Interviewer: The target is a Transposase IS116/IS110/IS902 C-terminal domain-containing protein from Micromonosporaceae.

Its sequence is: MRVEIAGGLGNREALRILHVCRRHYTDARTATVNLFKSLILTADDELRDQLRDLTTGQQVRQAADLTGTSPNDDTDATSALVRVRRTHLAELAVRILDLNRVLADNLKQIRTLVKAMCPALLNQPGIGPVTAAVALTAWSHPGRVRTEAAFAALAGVNPVPASSGRNVRHRLNRGGDRTLNSAIHTIAKSRQRCHQPTKDYIARRATEGRTPREAIRSLKRYIARQIWRTIQATP

The starting 85-residue minibinder is: MSKVDELAMKYGQEVINSGGLEAEEWKKLLLKALEEGKRRGMSEEELEEFLKIFASLLNLNPEYVPDPFAIKDLAEEAMEEFRRR

Folding the sequences together gives this model.
Amino acid sequence: MRVEIAGGLGNREALRILHVCRRHYTDARTATVNLFKSLILTADDELRDQLRDLTTGQQVRQAADLTGTSPNDDTDATSALVRVRRTHLAELAVRILDLNRVLADNLKQIRTLVKAMCPALLNQPGIGPVTAAVALTAWSHPGRVRTEAAFAALAGVNPVPASSGRNVRHRLNRGGDRTLNSAIHTIAKSRQRCHQPTKDYIARRATEGRTPREAIRSLKRYIARQIWRTIQATP
Amino acid sequence: MSKVDELAMKYGQEVINSGGLEAEEWKKLLLKALEEGKRRGMSEEELEEFLKIFASLLNLNPEYVPDPFAIKDLAEEAMEEFRRR
């Protein structure tokens, strides 16, 4: 008796975990960068002069080497403020660099699993490892999503109303449906930016009297069907 | 599709597929893209437009890059190095 079916479920769960963790680390980096920049914005003239013409990346790299003391001798209460600010700028900078490393490692793991499960997804315009991971997690396993239309409905891009004939709580995977919808939105926006056949499609829909919103929704349905076909064709 | 758009989509897709590049890898990728653009006959103005579109594409996909603020810097550094060649 073979257990090959169970192996696909393990990879799906691994992708889900990697994506959830990636979101957590991304949010942490955003918050850390925002605080880091606010401490620079309110810094003394000396530190601001040192950093103000630098990019965020350069600021982070320079701040990681701050010692918490001013080059000028600190002989008063202002020195305590300068020391605290410089110390915490350095700590925040080190954390930003570490989060960058963690996120890069996380993405490598996602890419490895996506390549093992469905490498053809990565050849589709605008589909990268993260959006592919979301699609594979939502697709789950053979037989769960039986048609292109069912996958589009799961993604929330079909024109039908919210679910009927099923318990709403059981029909919608809270994180999966919203996450898949967001991934397809990201793919659509990427294609609109740099994929000429997509640009031509949007322009043609406009000449047919369609609004940009209507054209984008049709594009998202096409993307959902394309993803479904790509996954279904994978041995 | 314009030369700029073709280059931006090609290298934008490669970045999306990269699994997150370190800073030196980003600079190497951008230099490769600029050299390919020159081989395709793109002007310096078209190459600068490519970098702008490329950065815009990455802003749509912040989850694929380790530091979106660094992309502008790396693009500027790559363009400066490219001009010296």

All structures and outcomes here are computed predictions, with no experiment to confirm them.

In the first trial, does N17D improve predicted binding?

Designer: No, it is a predicted regression, so the starting design remains the reference, our best so far. In binder helix 1, Asn17 hydrogen-bonds to the backbone of target Leu122, and its own backbone bonds to target Arg111. With aspartate, the binder has no reliable placement. One possible reason is that aspartate's side chain cannot donate a hydrogen bond as asparagine's does.

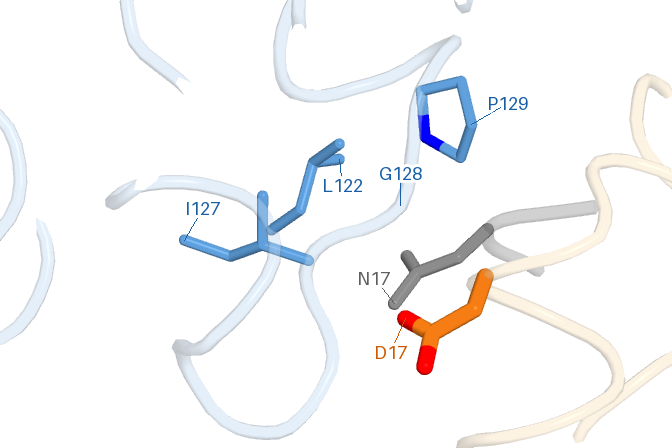
N17D, with the old side chain in gray, the new one in orange, and target Leu122, Ile127, Gly128 and Pro129 in blue. In every panel, a dashed line is a polar contact in that particular model; the text goes by what most predictions agree on, which may be fewer bonds.

Interviewer: If we swap in L57P, is the modelled hold any different?

Designer: Yes, it probably loses hold in the prediction, so Leu57 stays. This leucine in binder helix 3 rests against target Ser190, whereas the proline variant cannot be placed with confidence. Proline lacks a backbone amide hydrogen and may disturb the helix.

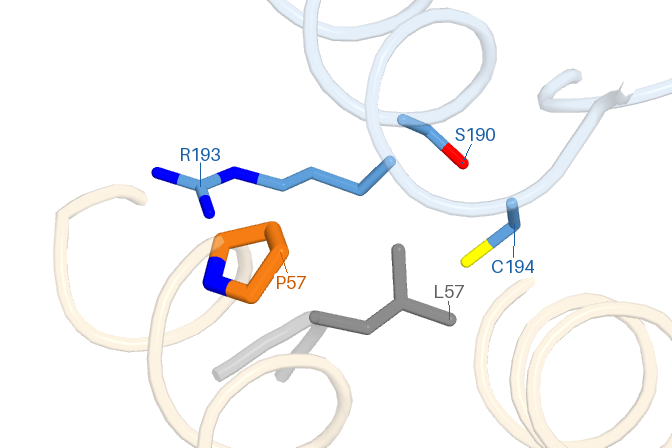
L57P beside target Ser190, Arg193 and Cys194.

Interviewer: How would predicted binding shift with N17D and Y64K together?

Designer: It is expected to weaken, and neither edit is kept. Binder loop residue Tyr64 lies against target Val130 and hydrogen-bonds to target Thr131. The variant gives up that ring along with the Asn17 amide, and its pose is uncertain. Since N17D already does harm alone, the lysine's share is unknown.

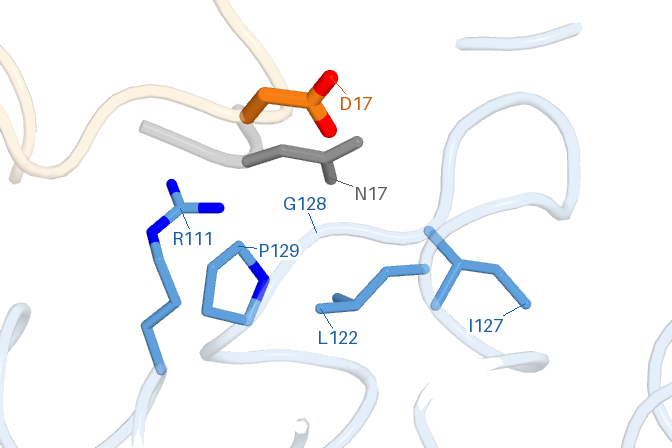
The pair's N17D edit, with target Arg111, Leu122 and Ile127.

Interviewer: What happens to computed affinity with L60A and F69Q?

Designer: Computed affinity holds steady, and the reference stands. Binder Leu60 touches target Lys189, and alanine keeps that contact while also meeting target Arg193. In binder helix 4, Phe69 touches target Val33, but glutamine finds no lasting partner. Elsewhere, binder Glu24 gains a salt bridge to target Arg61 as other contacts disappear, so gains and losses may cancel.

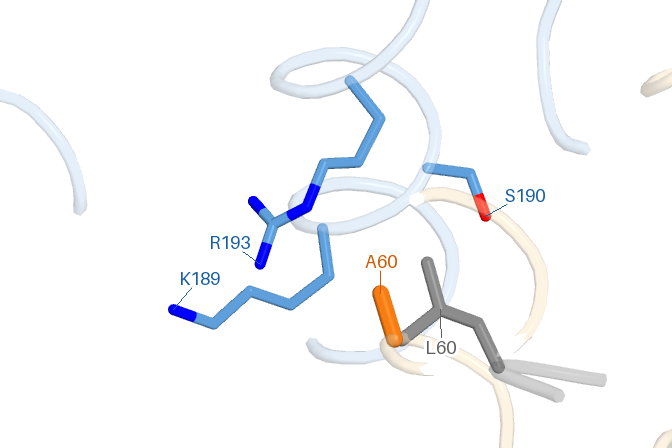
L60A next to target Lys189, Ser190 and Arg193.

Interviewer: Is L60Q with P66R an improvement?

Designer: No, the prediction is a regression, and both are dropped. Binder Leu60 meets target Lys189, while binder Pro66 touches target Asn100 and bonds through its backbone to target Arg29. The variant has no dependable pose. A looser loop or a positive charge near that arginine could be responsible, but so could the glutamine.

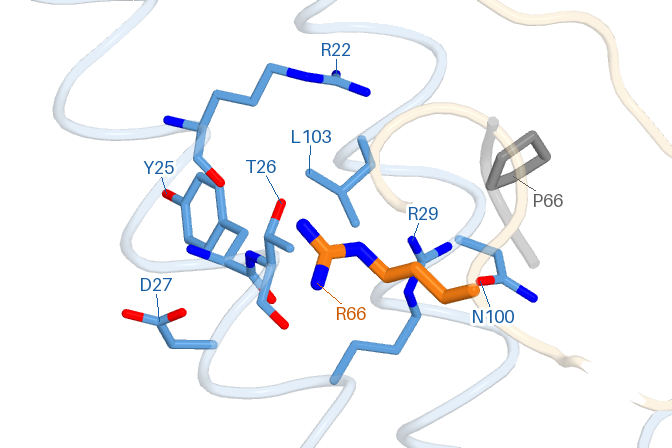
P66R, overlaid on the earlier design's pose, near target Arg22, Arg29 and Asn100.

Interviewer: Does V15I change the predicted hold?

Designer: Yes, the binder is predicted to hold on far better, and this becomes the reference. Neither valine nor isoleucine at this helix 1 position steadily touches the target. Elsewhere, binder Asp5 and Asn17 gain packing against target Cys194 and Leu122, respectively. Binder Glu63 trades a backbone hydrogen bond to target Arg22 for a salt bridge, and binder Pro66 loses its bond to target Arg29. The larger side chain may adjust the binder's internal packing, though no direct contact explains the gain.

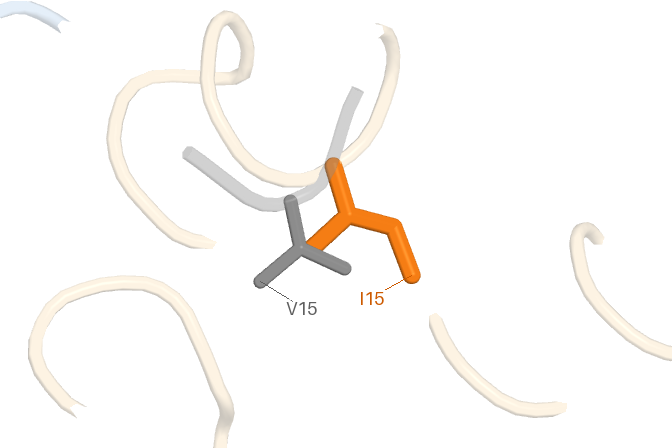
V15I, with no target residue near enough to be drawn.

Interviewer: How would modelled binding shift on adding L57F and F69Q?

Designer: It is predicted to strengthen, so both join V15I in the reference. Binder Phe57 lies against target Ser190 and Cys194, as the leucine does, and its ring may fill that space better. Binder position 69 leaves target Val33 and Thr56 for Thr55. Binder Ile16 also gains contact with target Gly126 and Gly128. Neither edit can take the credit alone.

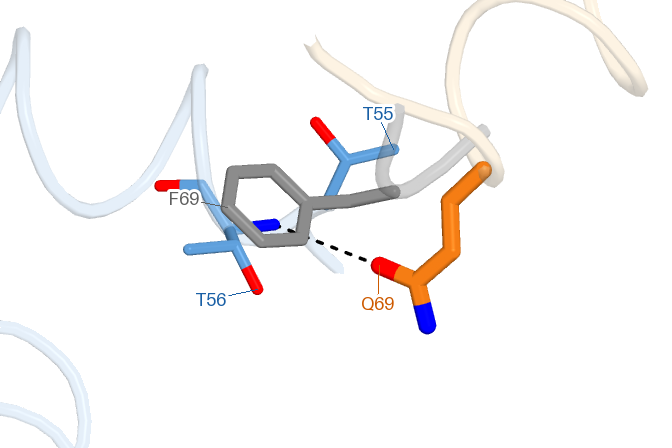
F69Q near target Thr55 and Thr56, with the old binder overlaid on the new pose.

Interviewer: What does L60Y do to predicted affinity?

Designer: Predicted affinity falls, so the binder keeps Leu60. Both side chains touch target Lys189 and Arg193, so the contacts do not explain the drop. The rigid ring may simply fit less well.

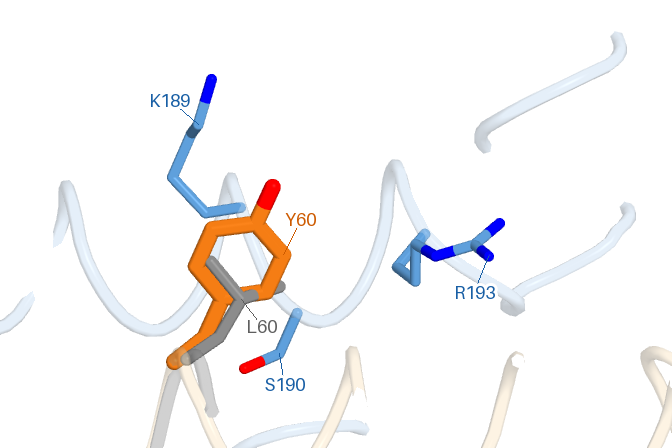
L60Y alongside target Lys189, Ser190 and Arg193.

Interviewer: Does M1F improve on the reference?

Designer: No, modelled binding is neither better nor worse, and the edit is left out. At the binder's tip, Met1 only grazes target Gln196, and phenylalanine has no steady partner. A new salt bridge from binder Glu63 to target Arg23 brings no evident benefit.

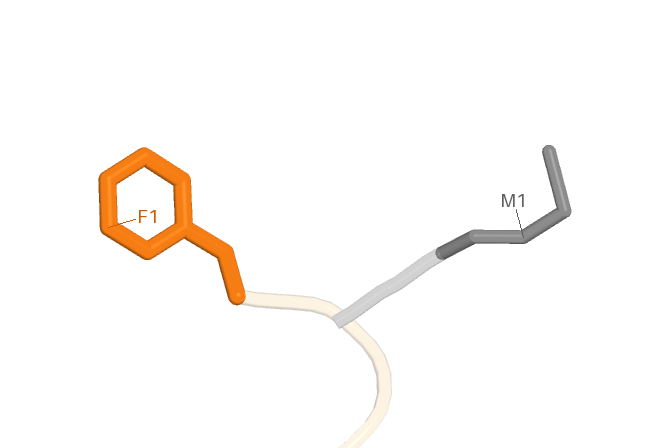
M1F, with the old binder overlaid on the new pose and no target residue close enough to show.

Interviewer: If we swap in E63D, does the computed hold differ?

Designer: Not really; the prediction is about the same, and Glu63 stays. In the current reference, this binder loop residue has both a salt bridge and a backbone hydrogen bond to target Arg22, and it touches target Val130. Aspartate preserves all of these, suggesting that a shorter acid is enough.

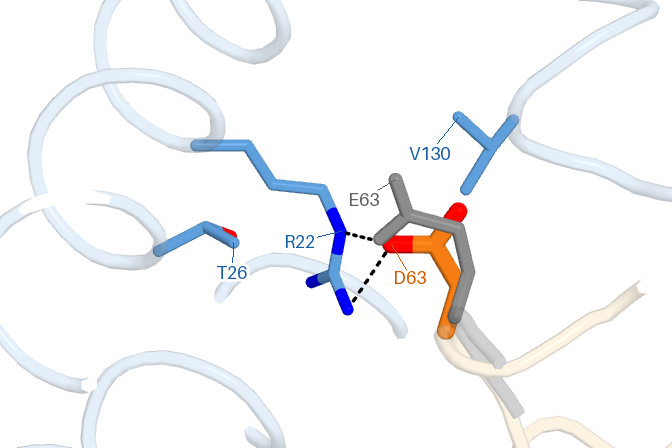
E63D with target Arg22, Thr26 and Val130.

Interviewer: How would predicted binding respond to M9Y plus E63F?

Designer: It is expected to weaken greatly, so neither is kept. Binder Met9 nestles against target Pro125, Cys194 and His195, where tyrosine may be too bulky. Phenylalanine at binder position 63 cannot form the salt bridge to target Arg22. The variant has no trustworthy pose, and either edit could be the cause.

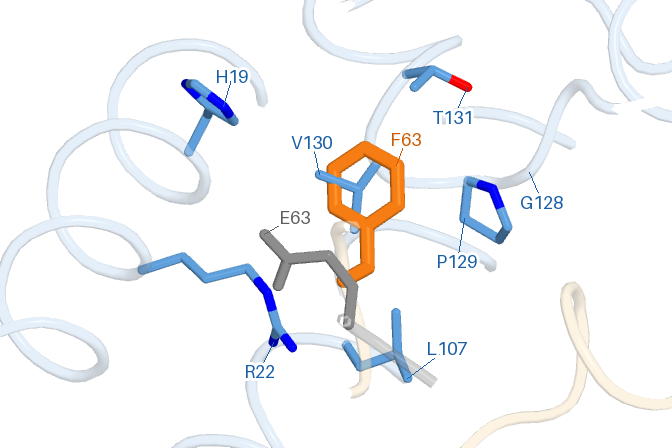
E63F, overlaid on the earlier design's pose, near target His19, Arg22 and Val130.

Interviewer: What happens to modelled affinity with E63G alone?

Designer: Modelled affinity falls sharply, and the reference stands. Glycine keeps the backbone bond to target Arg22 but loses the salt bridge and the contact with target Val130. Binder Asp67 and Gln69 also let go of target Thr55. The acidic side chain seems to anchor this loop, although glycine's flexibility may contribute to the loss.

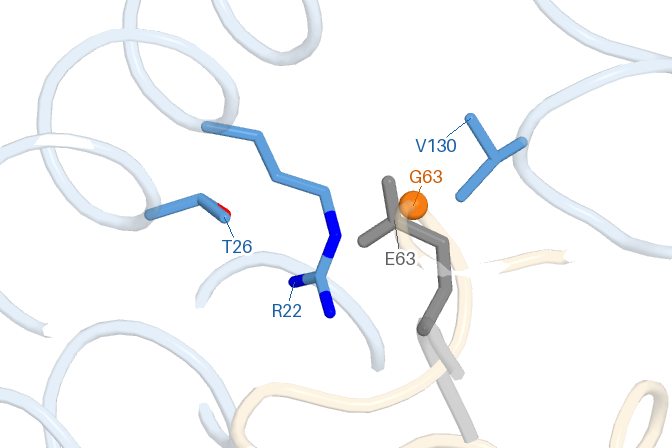
E63G beside target Arg22, Thr26 and Val130.

Interviewer: Do D5E and Q69F make an improvement?

Designer: No, they are a predicted regression and are discarded. Binder Glu5 retains the salt bridge to target Lys199, but both it and binder Ala8 lose touch with target Cys194. The restored binder Phe69 only brushes target Thr56, whereas glutamine rests on target Thr55. Either site could account for the result.

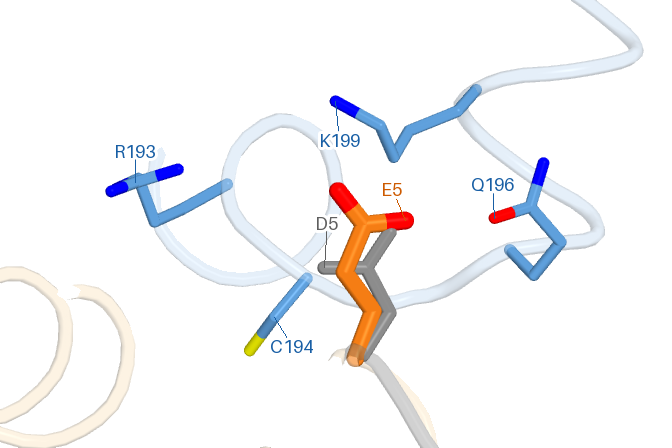
D5E near target Arg193, Cys194, Gln196 and Lys199.

Interviewer: With K52I, is the predicted hold any different?

Designer: Not really; it is predicted to be much as before, so Lys52 remains. This residue in binder helix 3 scarcely reaches target Arg193, and isoleucine makes no lasting contact, so there seems little to lose.

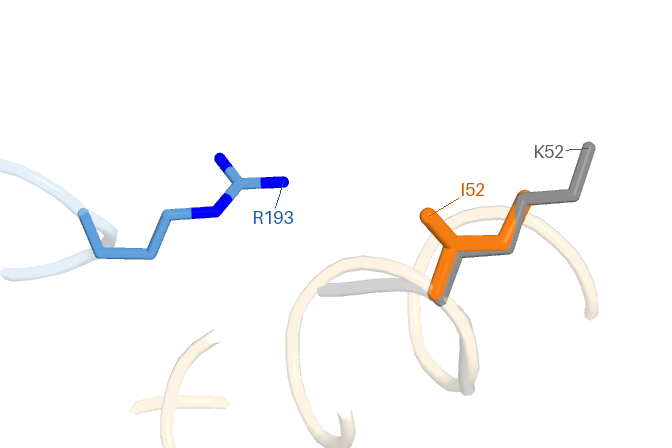
K52I with target Arg193.

Interviewer: How would computed binding shift if the binder took on A8M and Y64H?

Designer: It is predicted to weaken greatly, and both are rejected. In the reference, binder Ala8 sits against target Cys194, while binder Tyr64 covers target Leu107, Gly128, Pro129 and Val130 and hydrogen-bonds to that valine's backbone. In the variant, methionine only skims target Arg193 and Cys194, and histidine only grazes target Arg22. The pose shifts, and binder Gln13 loses its bond to target Gln124. Crowding by methionine, loss of the larger ring, or both may be responsible.

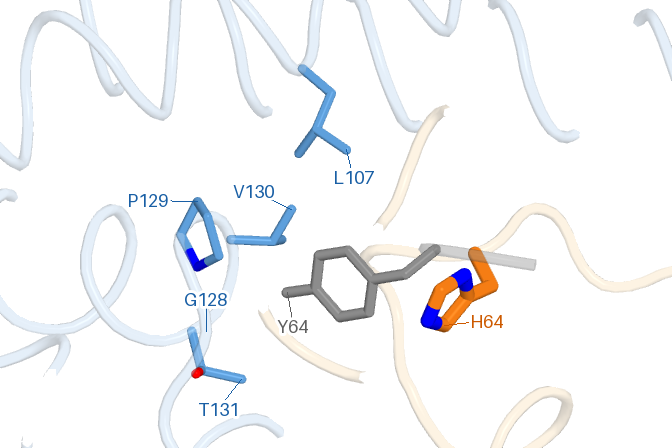
Y64H with target Leu107, Gly128, Pro129, Val130 and Thr131.

Interviewer: What happens to predicted affinity when L60H and E63Q are introduced?

Designer: Predicted affinity falls steeply, leaving the reference unchanged. Binder His60 forms hydrogen bonds with target Lys189 and Arg193, where leucine only packs. However, binder Gln63 loses target Arg22 and Val130 and hardly reaches target Thr186. The binder moves, and its Asp5 loses the salt bridge to target Lys199. This fits a need for negative charge at position 63, though the histidine's effect cannot be separated.

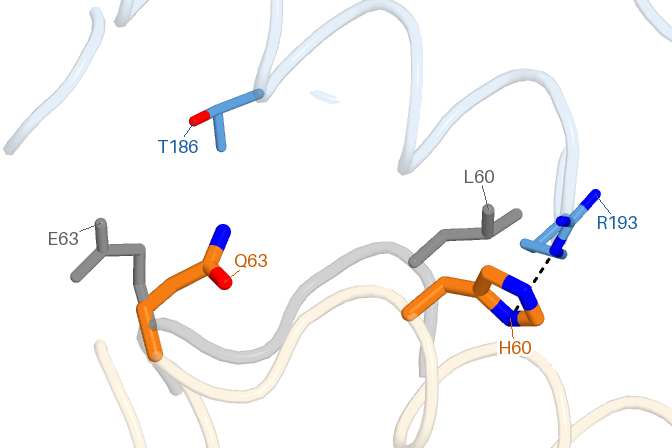
L60H and E63Q near target Thr186 and Arg193, with the old binder overlaid on the new pose.

Interviewer: Does I53Y with S56I improve modelled binding?

Designer: No, it is a large predicted regression, and neither carries forward. Binder Ile53 and Ser56, in helix 3, both lean on target Arg193, and the serine hydrogen-bonds to it. The variant cannot be reliably positioned. Added bulk or the missing serine hydroxyl may spoil the fit around that arginine.

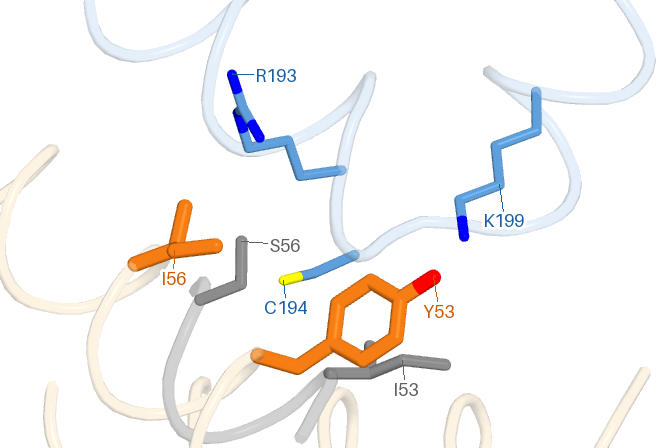
I53Y and S56I beside target Arg193, Cys194 and Lys199.

Interviewer: If we swap in S2A, does the predicted hold change?

Designer: Not really; the modelled hold is about the same, so Ser2 stays. Near the binder's amino terminus, alanine settles against target Gln196, which serine only brushes. That small contact appears to add little.

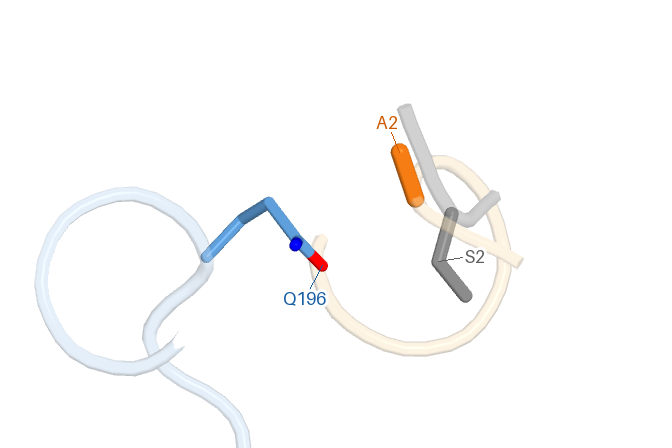
S2A next to target Gln196.

Interviewer: Which design is best overall?

Designer: The one carrying V15I, L57F and F69Q. It is predicted to bind far better than the start, and its interface is modelled with confidence.

Its sequence is: MSKVDELAMKYGQEIINSGGLEAEEWKKLLLKALEEGKRRGMSEEELEEFLKIFASFLNLNPEYVPDPQAIKDLAEEAMEEFRRR

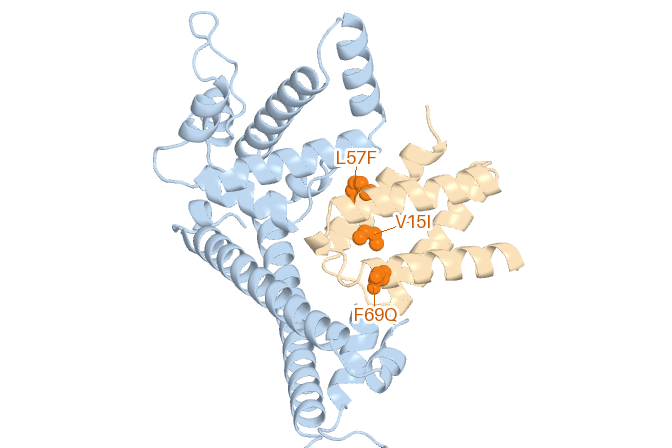
The whole final complex, with the target pale blue, the binder pale orange, and the V15I, L57F and F69Q side chains as orange spheres.

Interviewer: What does this target want from a binder?

Designer: In binder helix 1, the predictions favor the amides Gln13 and Asn17 bonding to the target backbone between Leu122 and Ile127, with Ile15 apparently helping indirectly. The best design also pairs its acidic Asp5 with target Lys199 and sets its small Ala8 and flexible Met9 against target Cys194, though these three are changed only in paired edits.

In binder helix 3, they favor hydrophobic Ile53, Phe57 and Leu60 along the target stretch from Lys189 to Cys194, with binder Ser56 bonding to target Arg193. Further along the binder, they favor glutamate or aspartate at 63 for target Arg22, and tyrosine at 64 over target Pro129 and Val130. Binder Gln69, against target Thr55, shows a gain only in company with Phe57.

The predictions argue against aspartate at binder position 17, tyrosine at 60, losing the acid at 63 and, probably, proline at 57. On the less direct evidence of paired edits, they also discourage extra bulk at 8, 9, 53 and 56, and replacing the tyrosine at 64.